Biochemist: An arginine sits in a loop at this site on a bacterial VOC domain-containing protein, and our binder is an antibody Fv facing it.

Target: MTHGLIHHIEIYVSDLNRTVHFWDWFLRELGYTPFQKWRGGQSWKIEETYLVFMQAEDRFLDIPYHRCRVGLNHLAFHASSREFVDAVTTKLKQKGITILYPDLHPFAGGDNHYAVYFEDPDRIKVELIAP

Starting Fv: VH: QVQLVQSGAEVKKPGSSVKVSCKASGYTFTSHDLHWVRQAPGQGLEWMGIILLMRGLYYYNQRFKGRVTITADESTSTAYMELSSLRSEDTAVYYCARDSDSDQVIAYWGQGTLVTVSS VL: DIVMTQTPLSLSVTPGQPASISCRSSQSLLHYDGNNYLHWYLQKPGQSPQLLIYKASNRASGVPDRFSGSGSGTDFTLKISRVEAEDVGVYYCMQDPWVRDTFGQGTKLEIK

Predicted complex (target, then binder):
């Protein structure tokens, strides 16, 4: 067993209903399965790592998330192949999800960096990257 | 045996505040969520808000727009609901309620507290 | 907010006859976990509400089998196969798949 692997990440979101609609689909595409569910929170797990989204309390909704502020810039996920990235990109477009950096896609991260970048409902940037 | 025992009836003037208590017994207080629900005379049930006691999180019906504050005192196993800037429309029976053991569905109700707002 | 609409708002039933109450939500209550987060409550005269049916079709403990719930998504029904005098009161549907709950406006059941 290797020390230091991320065990889980927890993220407050503005509207959990909207977040679950988006992330349940995307995480299942990647092989995550539902893990925990309670009032105000939900998680998905792959192997030993899980991702949790929680409803932010009303008193903290006055300042929305922004990826350029101090804090989380984005989340990046492995894809098994370039073909998998392409298949997910097609599904994202069919769902009306904005693809970031469209003029540079699928090389927005560099010449040997095959990825799709998009936003979740809170405009958290998400990256799916092929080997 | 789960019991939720609420404070007694109150008469308040418009513009004041009321704080209703709900003492829980028969279970581990922090292991379940507590809700507040009100019912105006001759009217239906209106959900006001919830405290997730294990996580220390609070969510409110947006229609009350910051007039409702839910708190809890773990040492006394007591939850509180405070409604501020009272209006005559706030005349109602106020209930606290706890979720079920396994399904997280409102299942246990207090006896209700009548709050009357009159000039 | 998810809006819950009950029909009818009032009904009178001869003892021994069936009764049916409808509840419609403005958004689907079917969660991806396969459950419908729709519940039914009865408030008898002078009493606190009591849970009858949870997650669309499951009877709460101690609830007679003459009560049944059905439906999925946005349309749900509570049925009483044979109404008894003790069934008098106001019936509410309620939704809770997320952090904020909403009750329907209630259906008053009376004995004819």
């Amino acid at each position: 067993m290797t020390h230091g692997l991320i065990h889980h990440i927890e993220i407050y979101v503005s509207d959990l209903n909207r977040t679950v609609h988006f992330w349940d689909w995307f995480l299942r595409e990647l092989g995550y399965t539902p893990f925990q569910k309670w009032r105000g929170g939900q998680s998905w797990k792959i192997e030993e790592t899980y991702l949790v989204f929680m409803q932010a309390e009303d008193r903290f909704l006055d300042i929305p998330y922004h990826r350029c502020r101090v804090g989380l810039n984005h989340l990046a996920f492995h894809a098994s192949s370039r073909e998998f990235v392409d298949a997910v990109t097609t599904k994202l477009k069919q769902k009306g999800i904005t693809i970031l950096y469209p003029d540079l896609h699928p090389f927005a991260g560099g010449d040997n960096h095959y990825a799709v970048y998009f936003e979740d409902p809170d405009r958290i940037k998400v990256e799916l990257i092929a080997p | 045996q789960v019991q939720l025992v609420q404070s007694g009836a109150e008469v308040k003037k418009p513009g004041s505040s009321v704080k209703v208590s709900c003492k829980a017994s028969g279970y581990t207080f922090t292991s379940h969520d507590l809700h507040w629900v009100r019912q105006a005379p001759g009217q239906g049930l209106e959900w006001m808000g919830i405290i997730l006691l294990m996580r220390g999180l609070y969510y409110y019906n947006q229609r009350f727009k910051g007039r409702v504050t839910i708190t809890a005192d773990e040492s006394t196993s007591t939850a509180y609901m405070e409604l501020s800037s009272l209006r005559s429309e706030d005349t109602a029976v106020y209930y606290c309620a706890r979720d079920s053991d396994s399904d997280q569905v409102i299942a246990y109700w207090g006896q209700g507290t009548l709050v009357t707002v009159s000039s | 907010d998810i809006v819950m609409t009950q029909t009818p708002l009032s009904l009178s039933v001869t003892p021994g006859q069936p009764a049916s109450i409808s509840c419609r939500s403005s958004q689907s209550l079917l969660h991806y976990d396969g459950n419908n987060y729709l519940h039914w409550y009865l408030q008898k005269p002078g009493q606190s509400p009591q849970l009858l049916i949870y997650k669309a079709s499951n009877r709460a403990s101690g609830v007679p089998d003459r009560f049944s719930g059905s439906g999925s998504g946005t349309d749900f029904t509570l049925k009483i196969s044979r109404v008894e005098a003790e069934d008098v009161g106001v019936y509410y549907c309620m939704q809770d798949p997320w952090v904020r709950d909403t009750f329907g406006q209630g259906t008053k059941l009376e004995i004819k």

Structural biologist: Numbering runs sequentially along each chain. All structures and binding outcomes here are computed predictions, not measurements.

Biochemist: Light-chain Tyr32, in CDR-L1, rests on Val20 and Asp24 of a target helix. What's the likely effect of Y32F?

Structural biologist: Likely no real change, so the start remains the parent, the design we build on. Phenylalanine meets target Val20 and His21, and the hydroxyl seems dispensable.

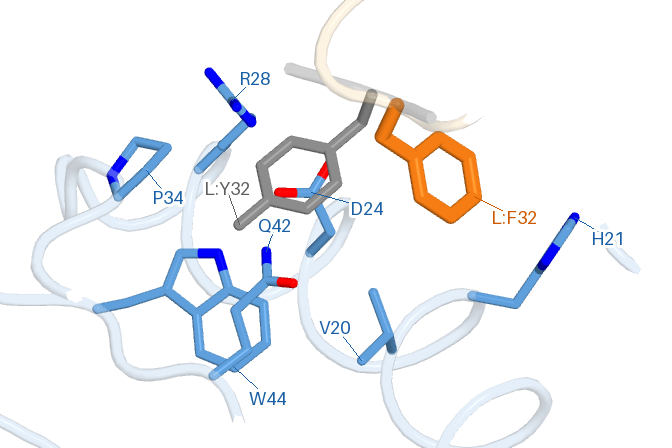
Light-chain Y32F near target Val20, His21 and Asp24, with the old side chain gray, the new orange and target residues blue. The close-ups each come from a single predicted structure, whose polar contacts are dashed; some don't hold up in repeat predictions, and the text doesn't count them.

Biochemist: Heavy-chain Leu57, in CDR-H2, lies against target Glu57. Is binding lost with L57F?

Structural biologist: Yes, predicted binding declines sharply. Phenylalanine still touches that glutamate, so the contacts don't explain it; perhaps the rigid ring fits poorly.

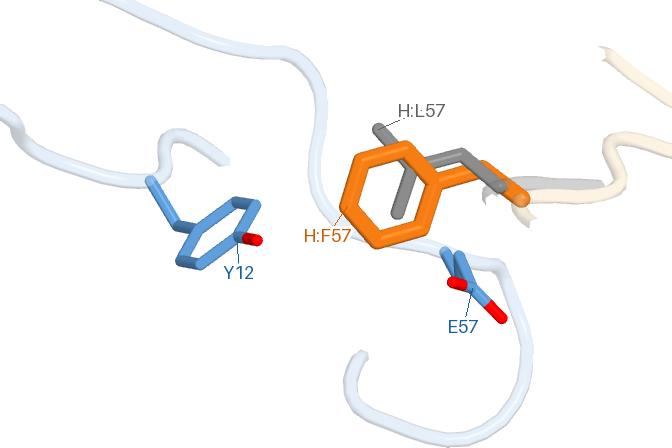
Heavy-chain L57F beside target Tyr12 and Glu57.

Biochemist: Back to light-chain Tyr32, on target Val20 and Asp24. Can you tell me how binding shifts, if at all, with Y32V?

Structural biologist: It shifts upward in the prediction, making this the parent. Valine keeps both contacts and adds target His21. A compact, branched side chain may sit more snugly against the helix.

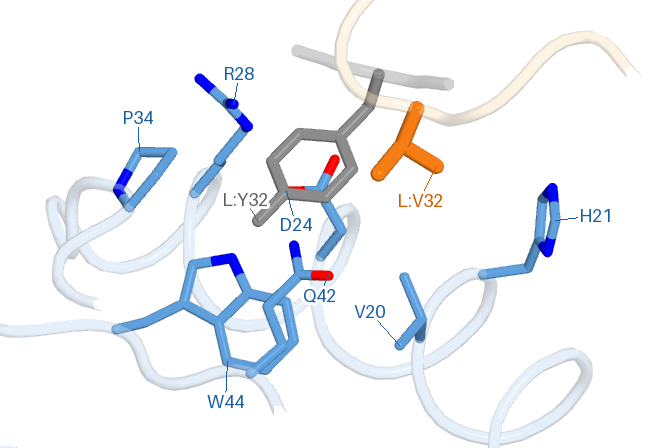
Light-chain Y32V with target Val20, His21 and Asp24.

Biochemist: Light-chain Asp101, in CDR-L3, forms a salt bridge with the loop arginine, target Arg39. How would binding shift with D101R?

Structural biologist: It would likely weaken greatly. The bridge gives way to two neighboring positive charges, which presumably repel. Light-chain Val99 also loses its contacts with target Arg39 and Gln55.

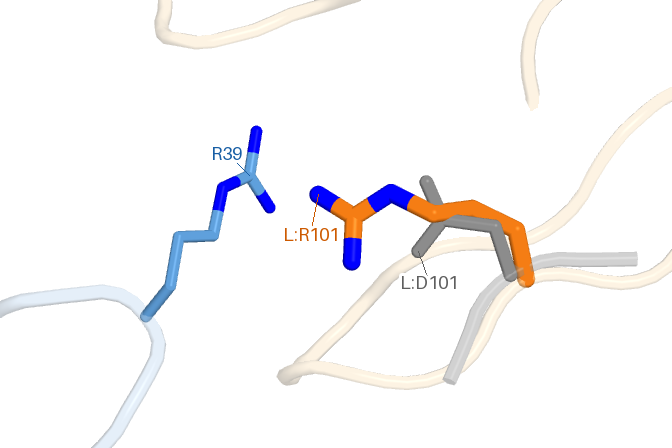
Light-chain D101R beside target Arg39.

Biochemist: In the parent, light-chain Gln27 of CDR-L1 only grazes target Asn17. True or false: the Q27G design binds about as well?

Structural biologist: True, as modelled, and the parent stays. Glycine makes no lasting target contact, suggesting the glutamine contributes little.

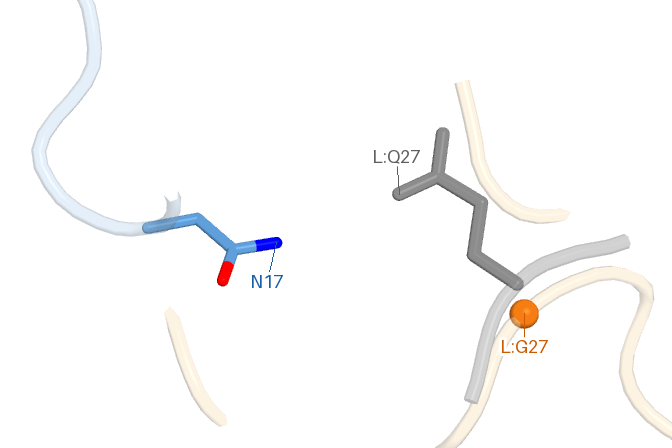
Light-chain Q27G near target Asn17.

Biochemist: Heavy-chain His35, in CDR-H1, hardly reaches target Arg39. What should we expect from H35D?

Structural biologist: Likely no real change, so histidine stays. Aspartate forms a salt bridge with Arg39, but light-chain Val99 loses its hold on target Arg39 and Gln55. Gains and losses may cancel.

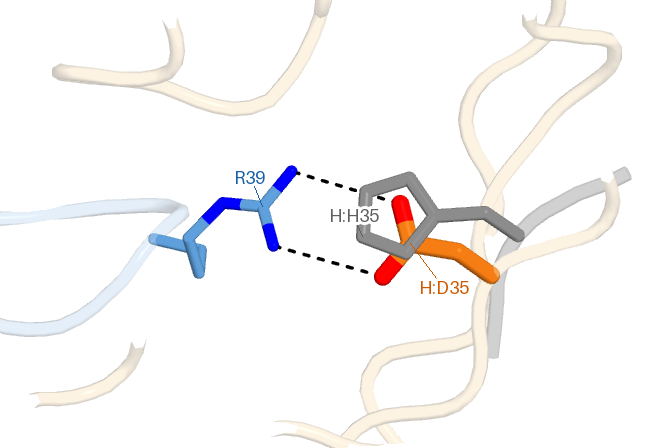
Heavy-chain H35D beside target Arg39.

Biochemist: Light-chain Trp98, in CDR-L3, covers target Leu16, Asn17 and Val20 and makes a backbone hydrogen bond to Arg39. Does W98Q cost binding?

Structural biologist: Yes, computed binding declines. Glutamine keeps the backbone bond and the Asn17 contact but loses Leu16 and Val20. That hydrophobic patch probably suits the broad indole ring better.

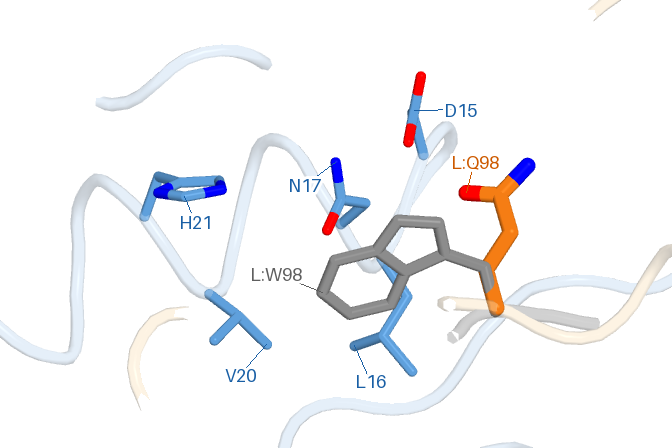
Light-chain W98Q with target Leu16, Asn17 and Val20.

Biochemist: Light-chain Arg100, in the same loop, pairs with target Asp58. Could you say whether binding shifts with R100K?

Structural biologist: It isn't predicted to shift, and arginine stays. Lysine preserves the salt bridge, while heavy-chain Gln62 adds a hydrogen bond to that aspartate. Either positive side chain seems to serve.

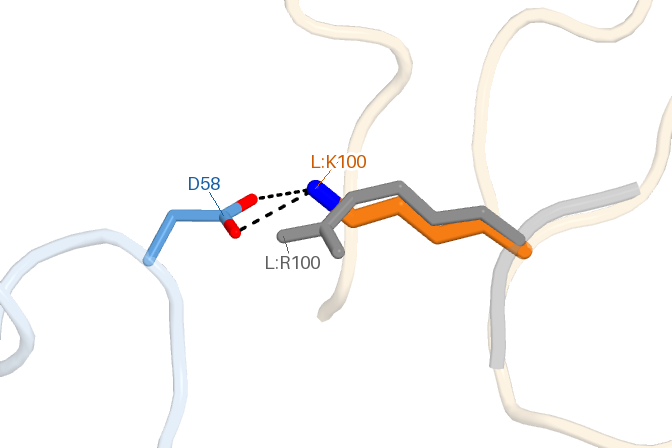
Light-chain R100K beside target Asp58.

Biochemist: Heavy-chain Leu57 still leans on target Glu57. How would binding respond if the binder took on L57W?

Structural biologist: It would likely weaken a great deal, although tryptophan reaches target Tyr12 and Met54 as well as Glu57. With both aromatic replacements faring badly, I infer that bulk is unwelcome here, even when it adds contacts.

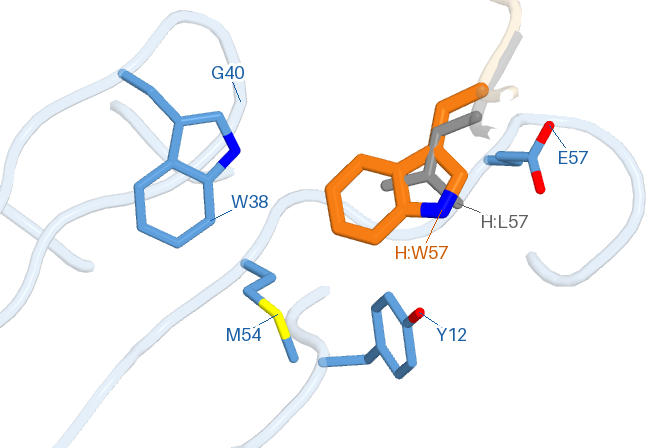
Heavy-chain L57W among target Tyr12, Met54 and Glu57.

Biochemist: Light-chain Tyr37, in CDR-L1, hydrogen-bonds to target Lys37. Suppose I claim that Y37E and the parent bind about equally. True or false?

Structural biologist: True, by prediction, so we keep tyrosine. Glutamate makes a salt bridge with the lysine, but the cost of stripping water from the charges may offset the attraction.

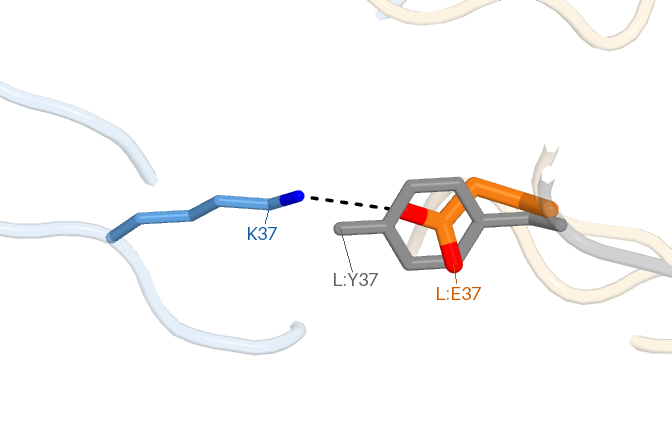
Light-chain Y37E beside target Lys37.

Biochemist: Heavy-chain Asp33, in CDR-H1, just brushes target Arg39. What's the likely effect of D33L?

Structural biologist: Likely a loss in binding. Leucine and heavy-chain Gln104 now press against the arginine, while heavy-chain Ile50 loses touch with it. The aspartate's negative charge may help even without a steady salt bridge.

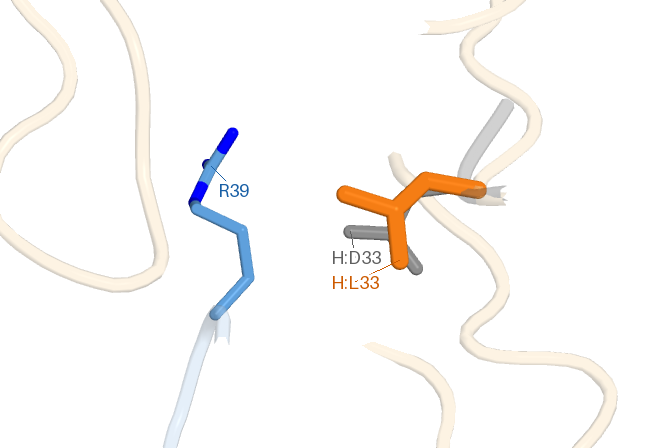
Heavy-chain D33L near target Arg39.

Biochemist: Light-chain Asp96, in CDR-L3, bridges to target Arg39 in the starting design but scarcely touches it in the parent. Is binding lost with D96G?

Structural biologist: No, a gain is predicted, and this becomes the parent. Glycine has no steady target contact, but Arg39 gains a hydrogen bond with heavy-chain His35 and a salt bridge with heavy-chain Asp99, while losing its bond to the light-chain Val99 backbone. Heavy-chain Gln104 also meets target Trp38. Removing the side chain may let the arginine settle among better partners.

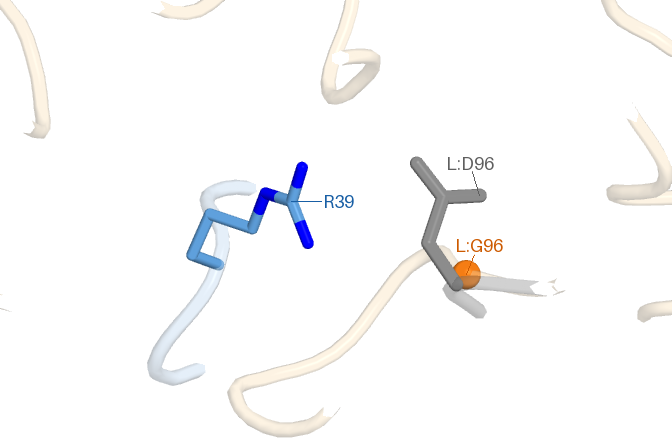
Light-chain D96G near target Arg39.

Biochemist: Next door, light-chain Pro97 has only glancing contact with target Lys37 and Arg39. Can you tell me which way binding moves, if at all, with P97L?

Structural biologist: Upward, as computed, so the mutation joins the parent. Leucine merely skims target Asn17, but light-chain Trp98 now lies against Arg39, and heavy-chain Gln104 stops doing so. The benefit may be indirect, with the loop freed from proline's backbone constraint.

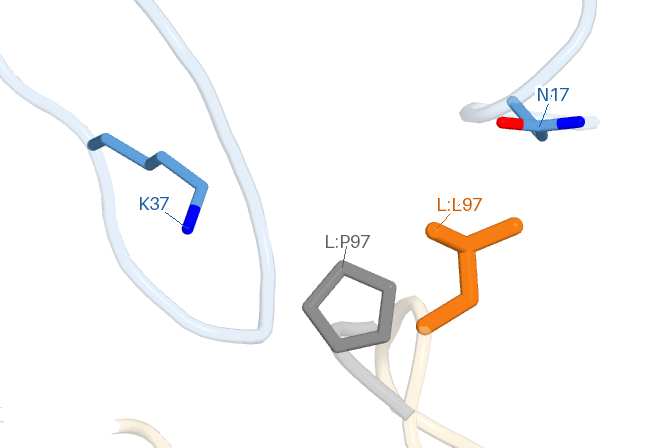
Light-chain P97L with target Asn17 and Lys37.

Biochemist: Heavy-chain Leu52, in CDR-H2, flanks target Arg39. How would binding shift with L52E?

Structural biologist: It would probably not shift, so leucine stays. Glutamate hydrogen-bonds to target Trp38 instead of pairing with Arg39, and the packing around that arginine rearranges. It looks like an even trade.

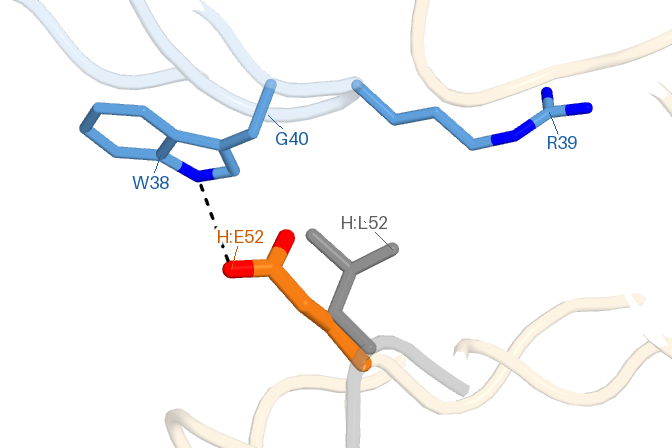
Heavy-chain L52E near target Trp38, Arg39 and Gly40.

Biochemist: Light-chain Val32 touches target Val20, His21 and Asp24. True or false: the reversion V32Y binds about as well as the parent?

Structural biologist: False; it is predicted to bind worse. Tyrosine loses His21, and light-chain Trp98 no longer lies against target Arg39. Valine's apparently closer fit to the helix holds with the altered CDR-L3 too.

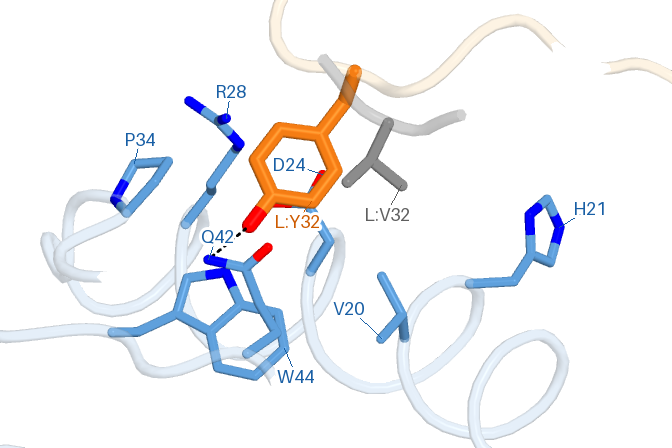
Light-chain V32Y with target Val20, His21 and Asp24.

Biochemist: Which design comes out best overall?

Structural biologist: The one with light-chain Y32V/D96G/P97L. It is predicted to bind far better than the start, with a confidently modelled interface.

Its sequence: VH: QVQLVQSGAEVKKPGSSVKVSCKASGYTFTSHDLHWVRQAPGQGLEWMGIILLMRGLYYYNQRFKGRVTITADESTSTAYMELSSLRSEDTAVYYCARDSDSDQVIAYWGQGTLVTVSS VL: DIVMTQTPLSLSVTPGQPASISCRSSQSLLHVDGNNYLHWYLQKPGQSPQLLIYKASNRASGVPDRFSGSGSGTDFTLKISRVEAEDVGVYYCMQGLWVRDTFGQGTKLEIK

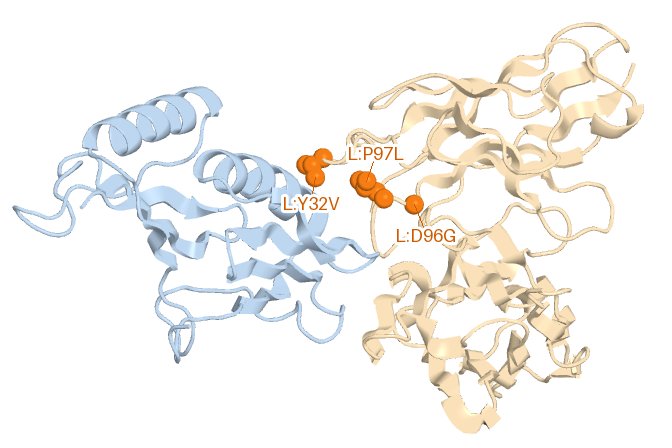
The final complex, with the target pale blue, the binder pale orange and light-chain Y32V/D96G/P97L marked by orange spheres.

Biochemist: So what does this target want from a binder?

Structural biologist: The predictions favor a pocket for target Arg39 built from both chains. Heavy-chain Asp99 and light-chain Asp101 supply negative charge, heavy-chain His35 and nearby backbone supply hydrogen bonds, and heavy-chain Ile50 and Leu52 line the sides, though glutamate is tolerated in place of that leucine.

On the target helix, they favor a large aromatic at light-chain 98 and a compact hydrophobic residue at light-chain 32. Light-chain Gly96 and Leu97 seem to help through their neighbors. Target Asp58 takes either arginine or lysine at light-chain 100, target Lys37 takes a polar partner at light-chain 37, and heavy-chain Tyr58 and Tyr59 hydrogen-bond to target Glu57 and Gln55.

They argue against positive charge at light-chain 101, aromatics at heavy-chain 57, and trading light-chain Trp98 for glutamine or heavy-chain Asp33 for leucine. An extra salt bridge or more contact does not by itself improve predicted binding.